Biochemist: The target is a bacterial Gfo/Idh/MocA family protein: MEKIKVGIIGTGFIGPTHIEAIRRLGFVEVYALAGSSQDLAEEKAAKLGIQNAYGDYREMLKNKEIQVVHNCTPNHLHFEINRDIILAGKLPLMKD

The starting antibody Fv, with heavy (HC) and light (LC) chains each numbered sequentially, is: VH: EVQLQQSGAELVKPGASVKLSCTASGFLIEDAIMHWVKQRPEQGLEWIGRILLEEGLTKYDPKFQGKATITADTSSNSAYLQLSSLTSEDTAVYYCSRSDDDDAIDYWGQGTLVTVSA VL: DIQMTQSPSSLSASLGGKVTITCKASQDVSYKFAWYQHKPGKGPRLLIHYGSYSQPGIPSRFSGSGSGRDYSFSISNLEPEDIATYYCLQGWRGNTFGGGTKLEIK

In silico complex, binder last:
Amino acid sequence: MEKIKVGIIGTGFIGPTHIEAIRRLGFVEVYALAGSSQDLAEEKAAKLGIQNAYGDYREMLKNKEIQVVHNCTPNHLHFEINRDIILAGKLPLMKD
Amino acid sequence: EVQLQQSGAELVKPGASVKLSCTASGFLIEDAIMHWVKQRPEQGLEWIGRILLEEGLTKYDPKFQGKATITADTSSNSAYLQLSSLTSEDTAVYYCSRSDDDDAIDYWGQGTLVTVSA
Amino acid sequence: DIQMTQSPSSLSASLGGKVTITCKASQDVSYKFAWYQHKPGKGPRLLIHYGSYSQPGIPSRFSGSGSGRDYSFSISNLEPEDIATYYCLQGWRGNTFGGGTKLEIK
Repeated sequence: MEKIKVGIIGTGFIGPTHIEAIRRLGFVEVYALAGSSQDLAEEKAAKLGIQNAYGDYREMLKNKEIQVVHNCTPNHLHFEINRDIILAGKLPLMKD
Repeated sequence: EVQLQQSGAELVKPGASVKLSCTASGFLIEDAIMHWVKQRPEQGLEWIGRILLEEGLTKYDPKFQGKATITADTSSNSAYLQLSSLTSEDTAVYYCSRSDDDDAIDYWGQGTLVTVSA
Repeated sequence: DIQMTQSPSSLSASLGGKVTITCKASQDVSYKFAWYQHKPGKGPRLLIHYGSYSQPGIPSRFSGSGSGRDYSFSISNLEPEDIATYYCLQGWRGNTFGGGTKLEIK
């Protein structure tokens, strides 16, 4: 049985505790991480055990394996990014 | 309000080391990325490196590998830049700055002048 | 390592005029690109980030555009307060400043 693959946008509000909470859902794989730069996304993904790192969330949204996207970016980016998630045919989830 | 207060000017001799400090107010440095930037007299800005405290991750521009060491201390809410084996090429103003790890460098300190003189 | 080529290195322009500064990165930096104003005795000021997004409180006469490797920055309706050195910065892998453009108004 395949788990739901989740992509995360934003590296500034994401830590091990948040990732662990998502993983405890049991039916979810934290599949990808997108951040503000490629090197930081790669470094954080490695630390968090996430396989795929993107320095541009738009490239992450092209990945058809990703069904759900957790938008963890600053508030001033929420509308634009959530719009792009929906247009890519994916379900946006917001960090409060 | 976000502020970065840098330590005072330094006059040091060639071959010595110096450690500059940058104390943040209005945010916790463990929630941000702290950067250091160099500007020699009549020259442009050069990025030295950054530290992400949450993950203990440092990165340096290759030109500063071995010259600069960036550290931070959450108890004092401060970042530090140590420069070793000082030469006249290290005479410059040094800025600390911050970014969120999802956003651009948005706040800067006023700068610290380091003068290397025999 | 990503190199940045900023052009021109200096500009002289008239009040009320328009200037354009360009930066070319040695590789695609995917809008991880910002523009800064720097005046002596002060820390740099962020004007434009993510290629074209203005910081809050920045006058609309400052604008940025571009993508990939090629980015432009313009100041229209030049004012005396715009006398400064301007820098581009890529943030895709590490950070690299352009060489700067010194703006004078005659």

Structural biologist: The structures and binding effects are all model predictions, so experiments might show something different.

Biochemist: HC Glu54 in CDR-H2 grazes target Ile14, and LC Tyr53 in CDR-L2 grazes target Glu80. Would changing HC glutamate 54 to isoleucine and LC tyrosine 53 to arginine hurt binding?

Structural biologist: No, it's predicted to help, making this the running best. LC Arg53 forms a salt bridge with target Glu80, despite nearby target Arg58. HC Ile54 brushes target Gly12 and Phe13, and HC Asp102 now meets target Leu77. The charge pair may contribute, but neither substitution is isolated.

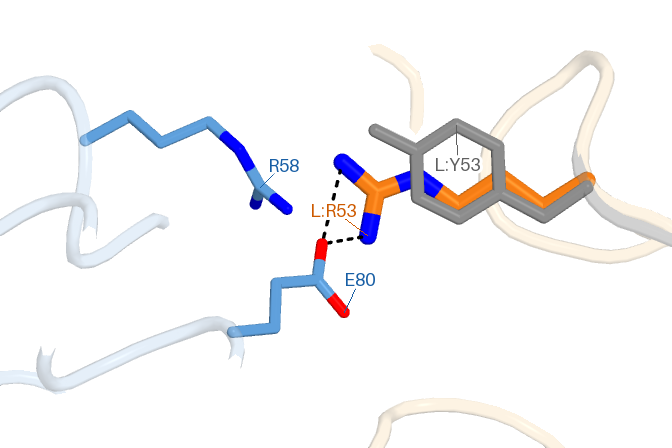
LC tyrosine 53 to arginine near target Arg58 and Glu80, with the old side chain (gray) overlaid on the new pose, the new one orange and target residues blue. These views use one predicted model apiece and draw its polar contacts as dashes; only those that persist from model to model count as bonds in the text.

Biochemist: HC Glu55 pairs with target Lys44 and Lys47, LC Tyr50 hydrogen-bonds to target Asp56 and Arg58, and LC Arg53 has its new bridge. Is HC glutamate 55 to lysine, with LC tyrosine 50 to leucine and LC arginine 53 to histidine, better, worse or a tie?

Structural biologist: Far worse, by prediction. HC Lys55 loses both bridges, plausibly repelled by the lysines. LC Leu50 has no stable contact, although LC His53 hydrogen-bonds to target Glu80.

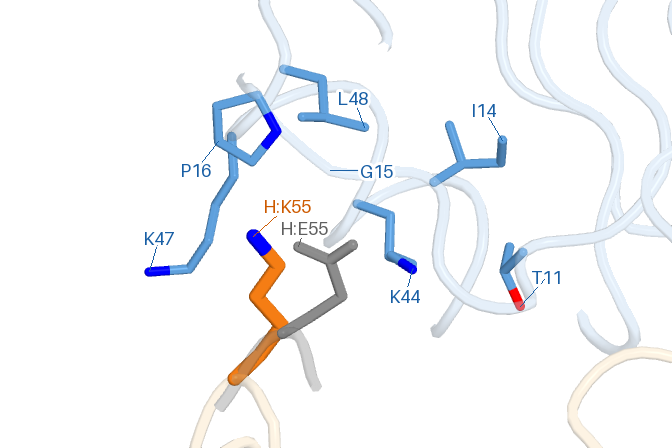
HC glutamate 55 to lysine, near target Lys44 and Lys47.

Biochemist: HC Glu55 keeps its lysine partners, then, while HC Asp103 in CDR-H3 has no lasting contact. Do HC glutamate 55 to aspartate and HC aspartate 103 to glycine tighten or loosen the modelled complex?

Structural biologist: They tighten it, and both carry forward. HC Asp55 preserves the same interactions and HC Gly103 only skims target Ser36, so the contacts don't explain the gain.

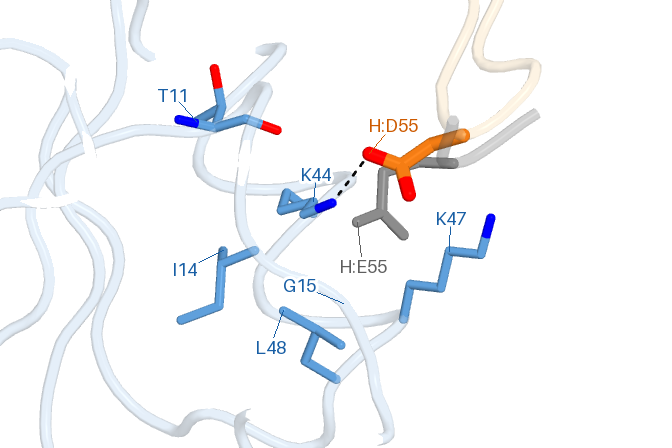
HC glutamate 55 to aspartate, near target Lys44 and Lys47.

Biochemist: HC Lys59 bridges to target Asp39. HC Asp101 lies against target Gly10, Thr73 and Pro74 and hydrogen-bonds to Thr11. Any penalty from HC lysine 59 to arginine with HC aspartate 101 to leucine?

Structural biologist: None predicted, and no bonus, so neither is kept. HC Arg59 retains the bridge. HC Leu101 meets target Thr73 and Leu77, perhaps trading a hydrogen bond for nonpolar contact.

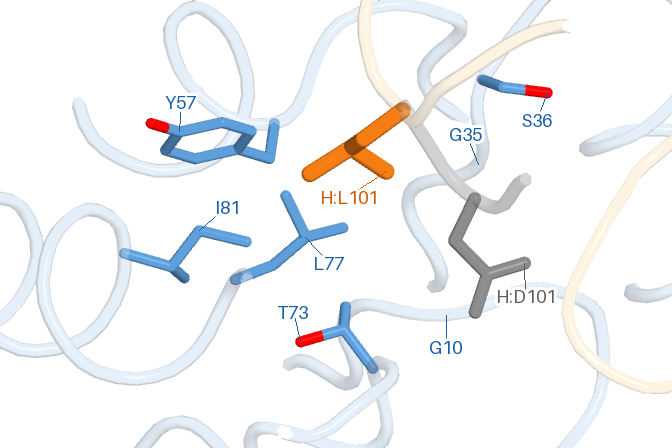
HC aspartate 101 to leucine, near target Thr73 and Leu77.

Biochemist: HC Ile54 rests on target Gly12, LC Tyr50 on target Asp56 and Arg58, and LC Gly91 in CDR-L3 skims target Ser36 and Ser37. My colleague expects poorer binding from HC isoleucine 54 to tyrosine, LC tyrosine 50 to glutamate and LC glycine 91 to alanine. Is that so?

Structural biologist: Yes, the prediction agrees. HC Tyr54 reaches target Ile14 and Gly15, LC Glu50 bridges to target Arg58, and LC Ala91 adds no contact. These may not compensate for losing LC Tyr50's packing and hydrogen bond.

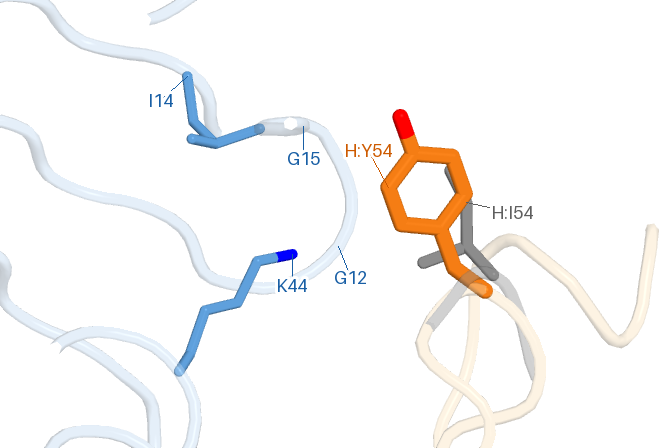
HC isoleucine 54 to tyrosine, near target Gly12, Ile14 and Gly15.

Biochemist: In CDR-H2, HC Arg50 bridges to target Asp39 and Glu43, sharing Asp39 with HC Lys59. LC Tyr50 bonds to target Asp56. Do HC arginine 50 to aspartate, HC lysine 59 to threonine and LC tyrosine 50 to leucine make a better binder?

Structural biologist: No, a far worse one in the model. The pose is too uncertain to read contacts from, but an acid facing two target acids would plausibly be repelled.

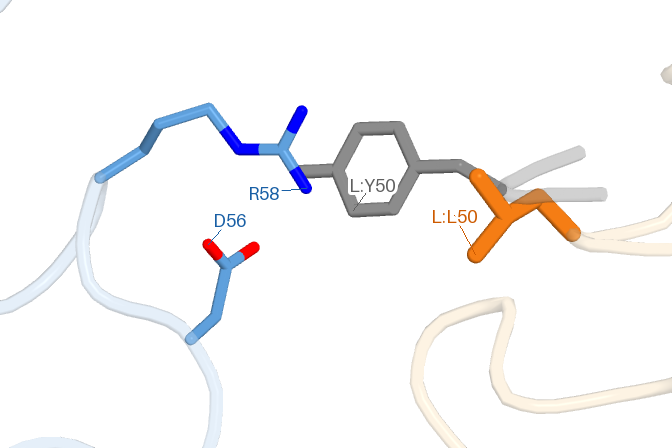
LC tyrosine 50 to leucine, with target Asp56 and Arg58.

Biochemist: HC Arg50 holds those acids, while LC Trp92 lies against target Gln38 and Gly55. Would HC arginine 50 to tyrosine plus LC tryptophan 92 to tyrosine hurt?

Structural biologist: Yes, it's predicted to hurt badly. HC Tyr50 forms neither salt bridge. LC Tyr92 keeps a backbone bond to target Gln38 and adds another hydrogen bond there, but loses Gly55. Either loss could matter.

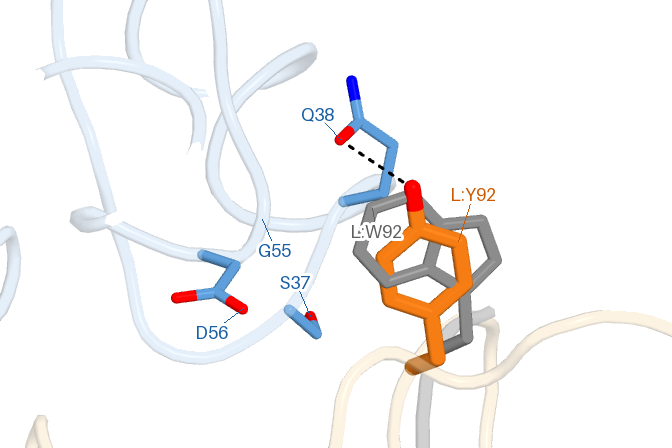
LC tryptophan 92 to tyrosine, near target Gln38 and Gly55.

Biochemist: HC Leu52 contacts target Thr11 and Leu40, and LC Tyr50 still bonds to target Asp56. How would you tag HC leucine 52 to phenylalanine with LC tyrosine 50 to phenylalanine: better, worse or tie?

Structural biologist: Worse, as computed. HC Phe52 adds target Gly12 to its contacts, but LC Phe50 has no steady partner, suggesting that the hydroxyl helps seat the ring.

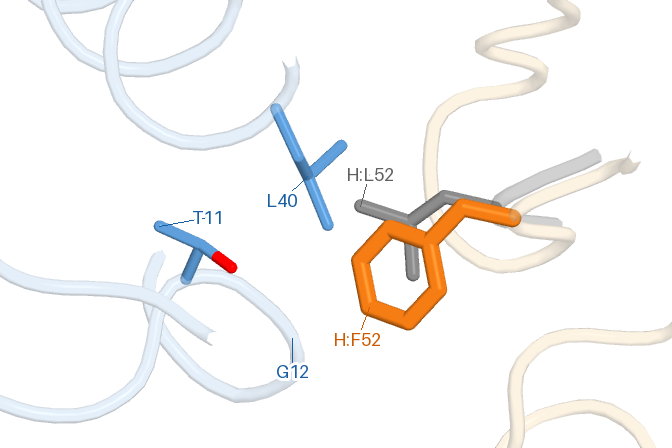
HC leucine 52 to phenylalanine, near target Thr11, Gly12 and Leu40.

Biochemist: HC Asp100 hydrogen-bonds to target His76, HC Asp101 to target Thr11, and LC Gly91 skims the target serines. Do HC aspartate 100 to asparagine, HC aspartate 101 to phenylalanine and LC glycine 91 to serine tighten or loosen the complex?

Structural biologist: They tighten it in the model, giving a new running best. HC Phe101 nestles among target Ile9, Tyr57, Thr73, Leu77 and Ile81. HC Asn100 only brushes target Ser36, and LC Ser91 skims the same serines. Filling that largely hydrophobic pocket probably helps, though the substitutions come together.

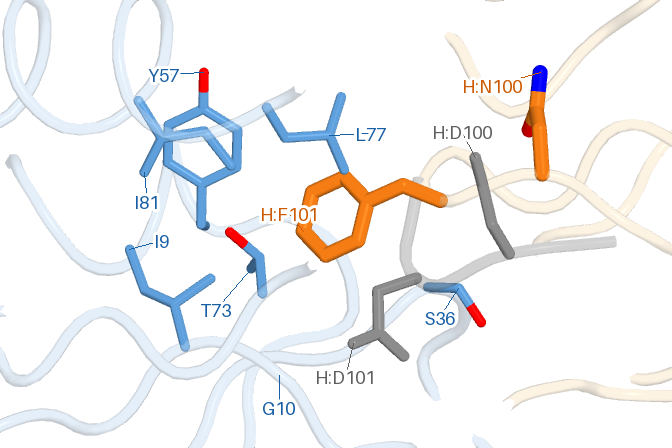
HC aspartate 101 to phenylalanine and aspartate 100 to asparagine, near target Ser36, Tyr57 and Leu77.

Biochemist: LC Arg53 pairs with target Glu80, and LC Ser91 has only those light contacts. Any penalty from LC arginine 53 to leucine and LC serine 91 to valine?

Structural biologist: No predicted penalty or bonus, so the running best stands. LC Val91 adds nothing, and LC Leu53 loses the bridge. Relieving repulsion from target Arg58 may offset that.

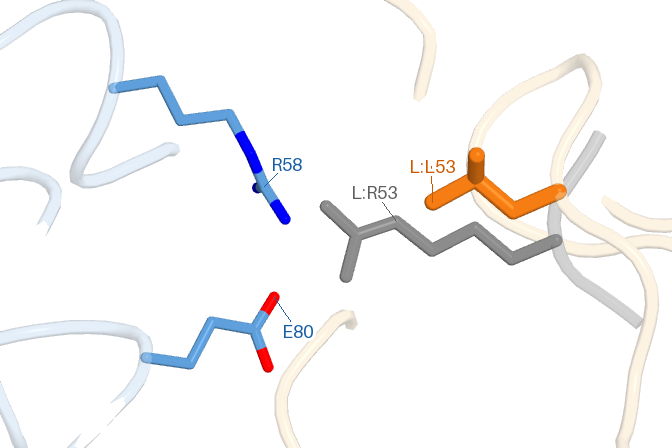
LC arginine 53 to leucine, near target Arg58 and Glu80.

Biochemist: HC Phe101 fills the pocket, LC Lys32 in CDR-L1 bonds to the target backbone at Ser36 and Gly55, and LC Trp92 rests on target Gln38. Is my colleague right that HC phenylalanine 101 to leucine, LC lysine 32 to threonine and LC tryptophan 92 to glutamine weaken binding?

Structural biologist: Yes, predicted binding falls sharply. The pose shifts, and HC Leu101 contacts only target Gly12. LC Thr32 and Gln92 still find the target backbone, but HC Arg50 loses target Asp39. The smaller side chains may brace the interface less well.

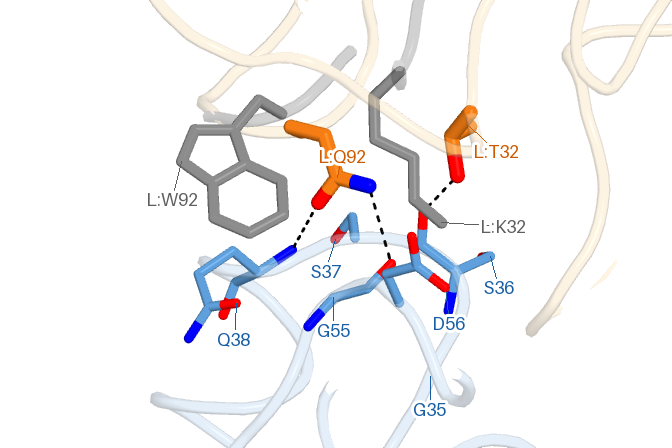
LC tryptophan 92 to glutamine and lysine 32 to threonine, near target Ser36, Gln38 and Gly55.

Biochemist: HC Arg50 pairs with target Asp39 and Glu43, and LC Tyr50 with target Asp56. Do HC arginine 50 to histidine and LC tyrosine 50 to leucine improve the binder?

Structural biologist: No, this variant is predicted to be much worse. HC His50 loses both bridges, probably because it is shorter and mostly neutral. LC Leu50 merely grazes target Arg58.

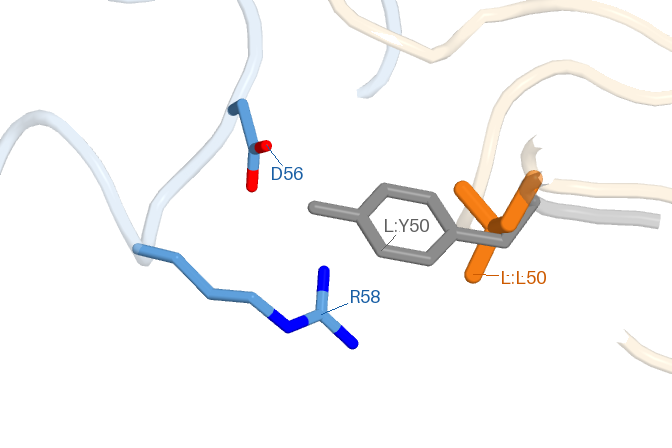
LC tyrosine 50 to leucine, near target Asp56 and Arg58.

Biochemist: HC Leu52 touches target Leu40, and HC Phe101 occupies the pocket. Would HC leucine 52 to methionine with HC phenylalanine 101 to tyrosine hurt?

Structural biologist: Yes, it's expected to. HC Met52 keeps its contact, but HC Tyr101 retains only target Thr73 and Leu77. The nonpolar pocket may accommodate a hydroxyl poorly.

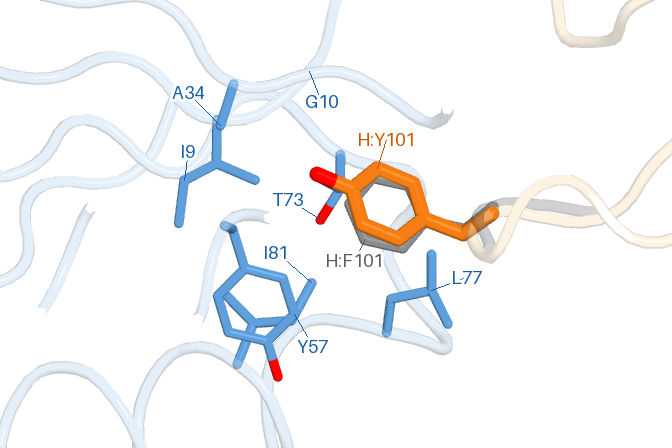
HC phenylalanine 101 to tyrosine, near target Ile9, Thr73 and Leu77.

Biochemist: Beside HC Phe101 in its pocket, HC Asp102 bridges to target Arg58. Better, worse or tie for HC phenylalanine 101 to leucine with HC aspartate 102 to serine?

Structural biologist: Worse, the model says. Both new residues make only glancing contacts, so lost pocket packing and the lost charge pair could each contribute.

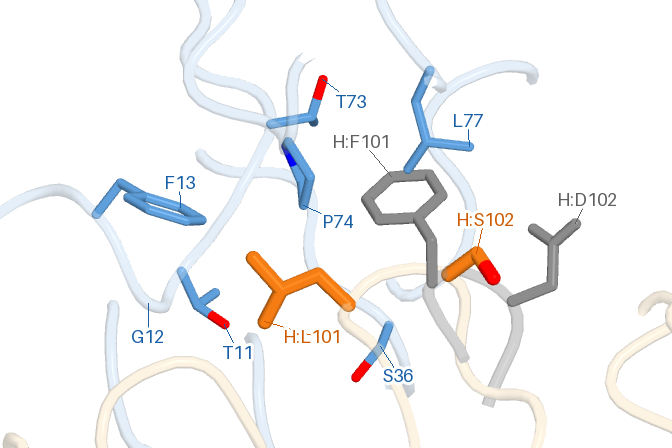
HC phenylalanine 101 to leucine and aspartate 102 to serine, near target Thr11, Ser36 and Leu77.

Biochemist: HC Ile33 in CDR-H1 leans on target Leu40. Does HC isoleucine 33 to alanine, with HC phenylalanine 101 to isoleucine at the pocket, tighten or loosen things?

Structural biologist: It loosens the modelled complex. HC Ala33 loses its contact, and HC Ile101 keeps only target Leu77. Both seem too small to replace the packing.

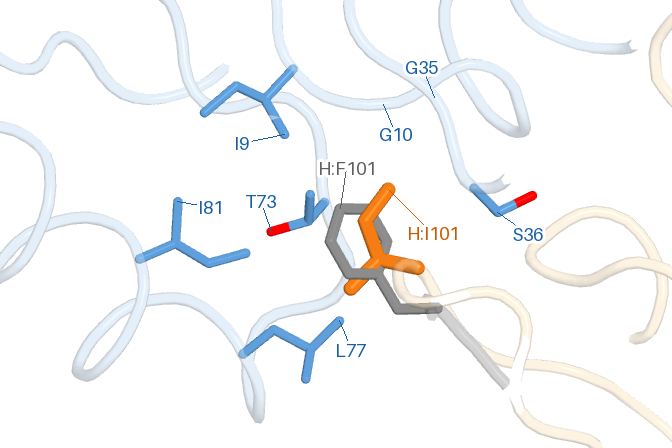
HC phenylalanine 101 to isoleucine, near target Ile9, Leu77 and Ile81.

Biochemist: LC Arg53 bridges to target Glu80, while LC Arg93 bridges to target Glu42 and lies against Gln38. Any penalty from LC arginine 53 to serine and LC arginine 93 to serine?

Structural biologist: Yes, a predicted penalty. Both bridges go, and LC Ser93 just brushes target Asp39. Since an earlier variant tolerates losing LC Arg53, I suspect LC Arg93 matters more.

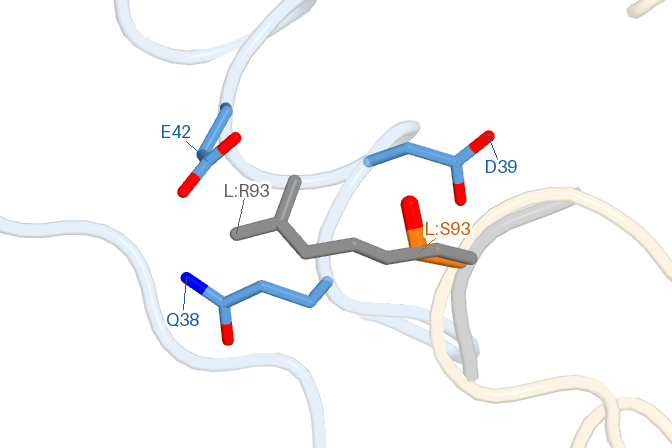
LC arginine 93 to serine, near target Gln38, Asp39 and Glu42.

Biochemist: Which design is best overall?

Structural biologist: The one carrying HC Ile54, Asp55, Asn100, Phe101 and Gly103, with LC Arg53 and Ser91. It has a confidently modelled interface and is predicted to bind far better than the start: VH: EVQLQQSGAELVKPGASVKLSCTASGFLIEDAIMHWVKQRPEQGLEWIGRILLIDGLTKYDPKFQGKATITADTSSNSAYLQLSSLTSEDTAVYYCSRSNFDGAIDYWGQGTLVTVSA VL: DIQMTQSPSSLSASLGGKVTITCKASQDVSYKFAWYQHKPGKGPRLLIHYGSRSQPGIPSRFSGSGSGRDYSFSISNLEPEDIATYYCLQSWRGNTFGGGTKLEIK

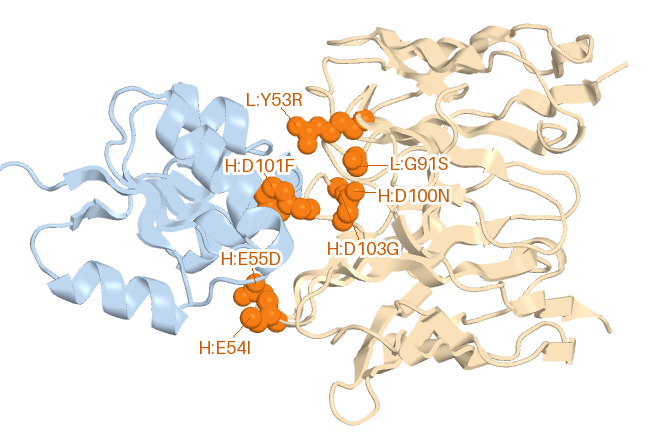
The final complex, with the target pale blue, the binder pale orange and side chains differing from the start as orange spheres.

Biochemist: What does this target want from a binder?

Structural biologist: The predictions favor phenylalanine at HC 101 for the hydrophobic pocket, and nonpolar side chains at HC 33 and 52 against target Leu40. They favor complementary charges: HC Arg50 and Lys59 at the target's Asp39 and Glu43 patch, LC Arg93 at target Glu42, an acid at HC 55 by target Lys44, and HC Asp102 by target Arg58. LC Tyr50, Lys32 and Trp92 combine hydrogen bonds with packing.

Grouped substitutions leave individual effects uncertain, but the predictions argue against removing or reversing those charges, replacing LC Tyr50, or swapping HC Phe101 for leucine, isoleucine or tyrosine.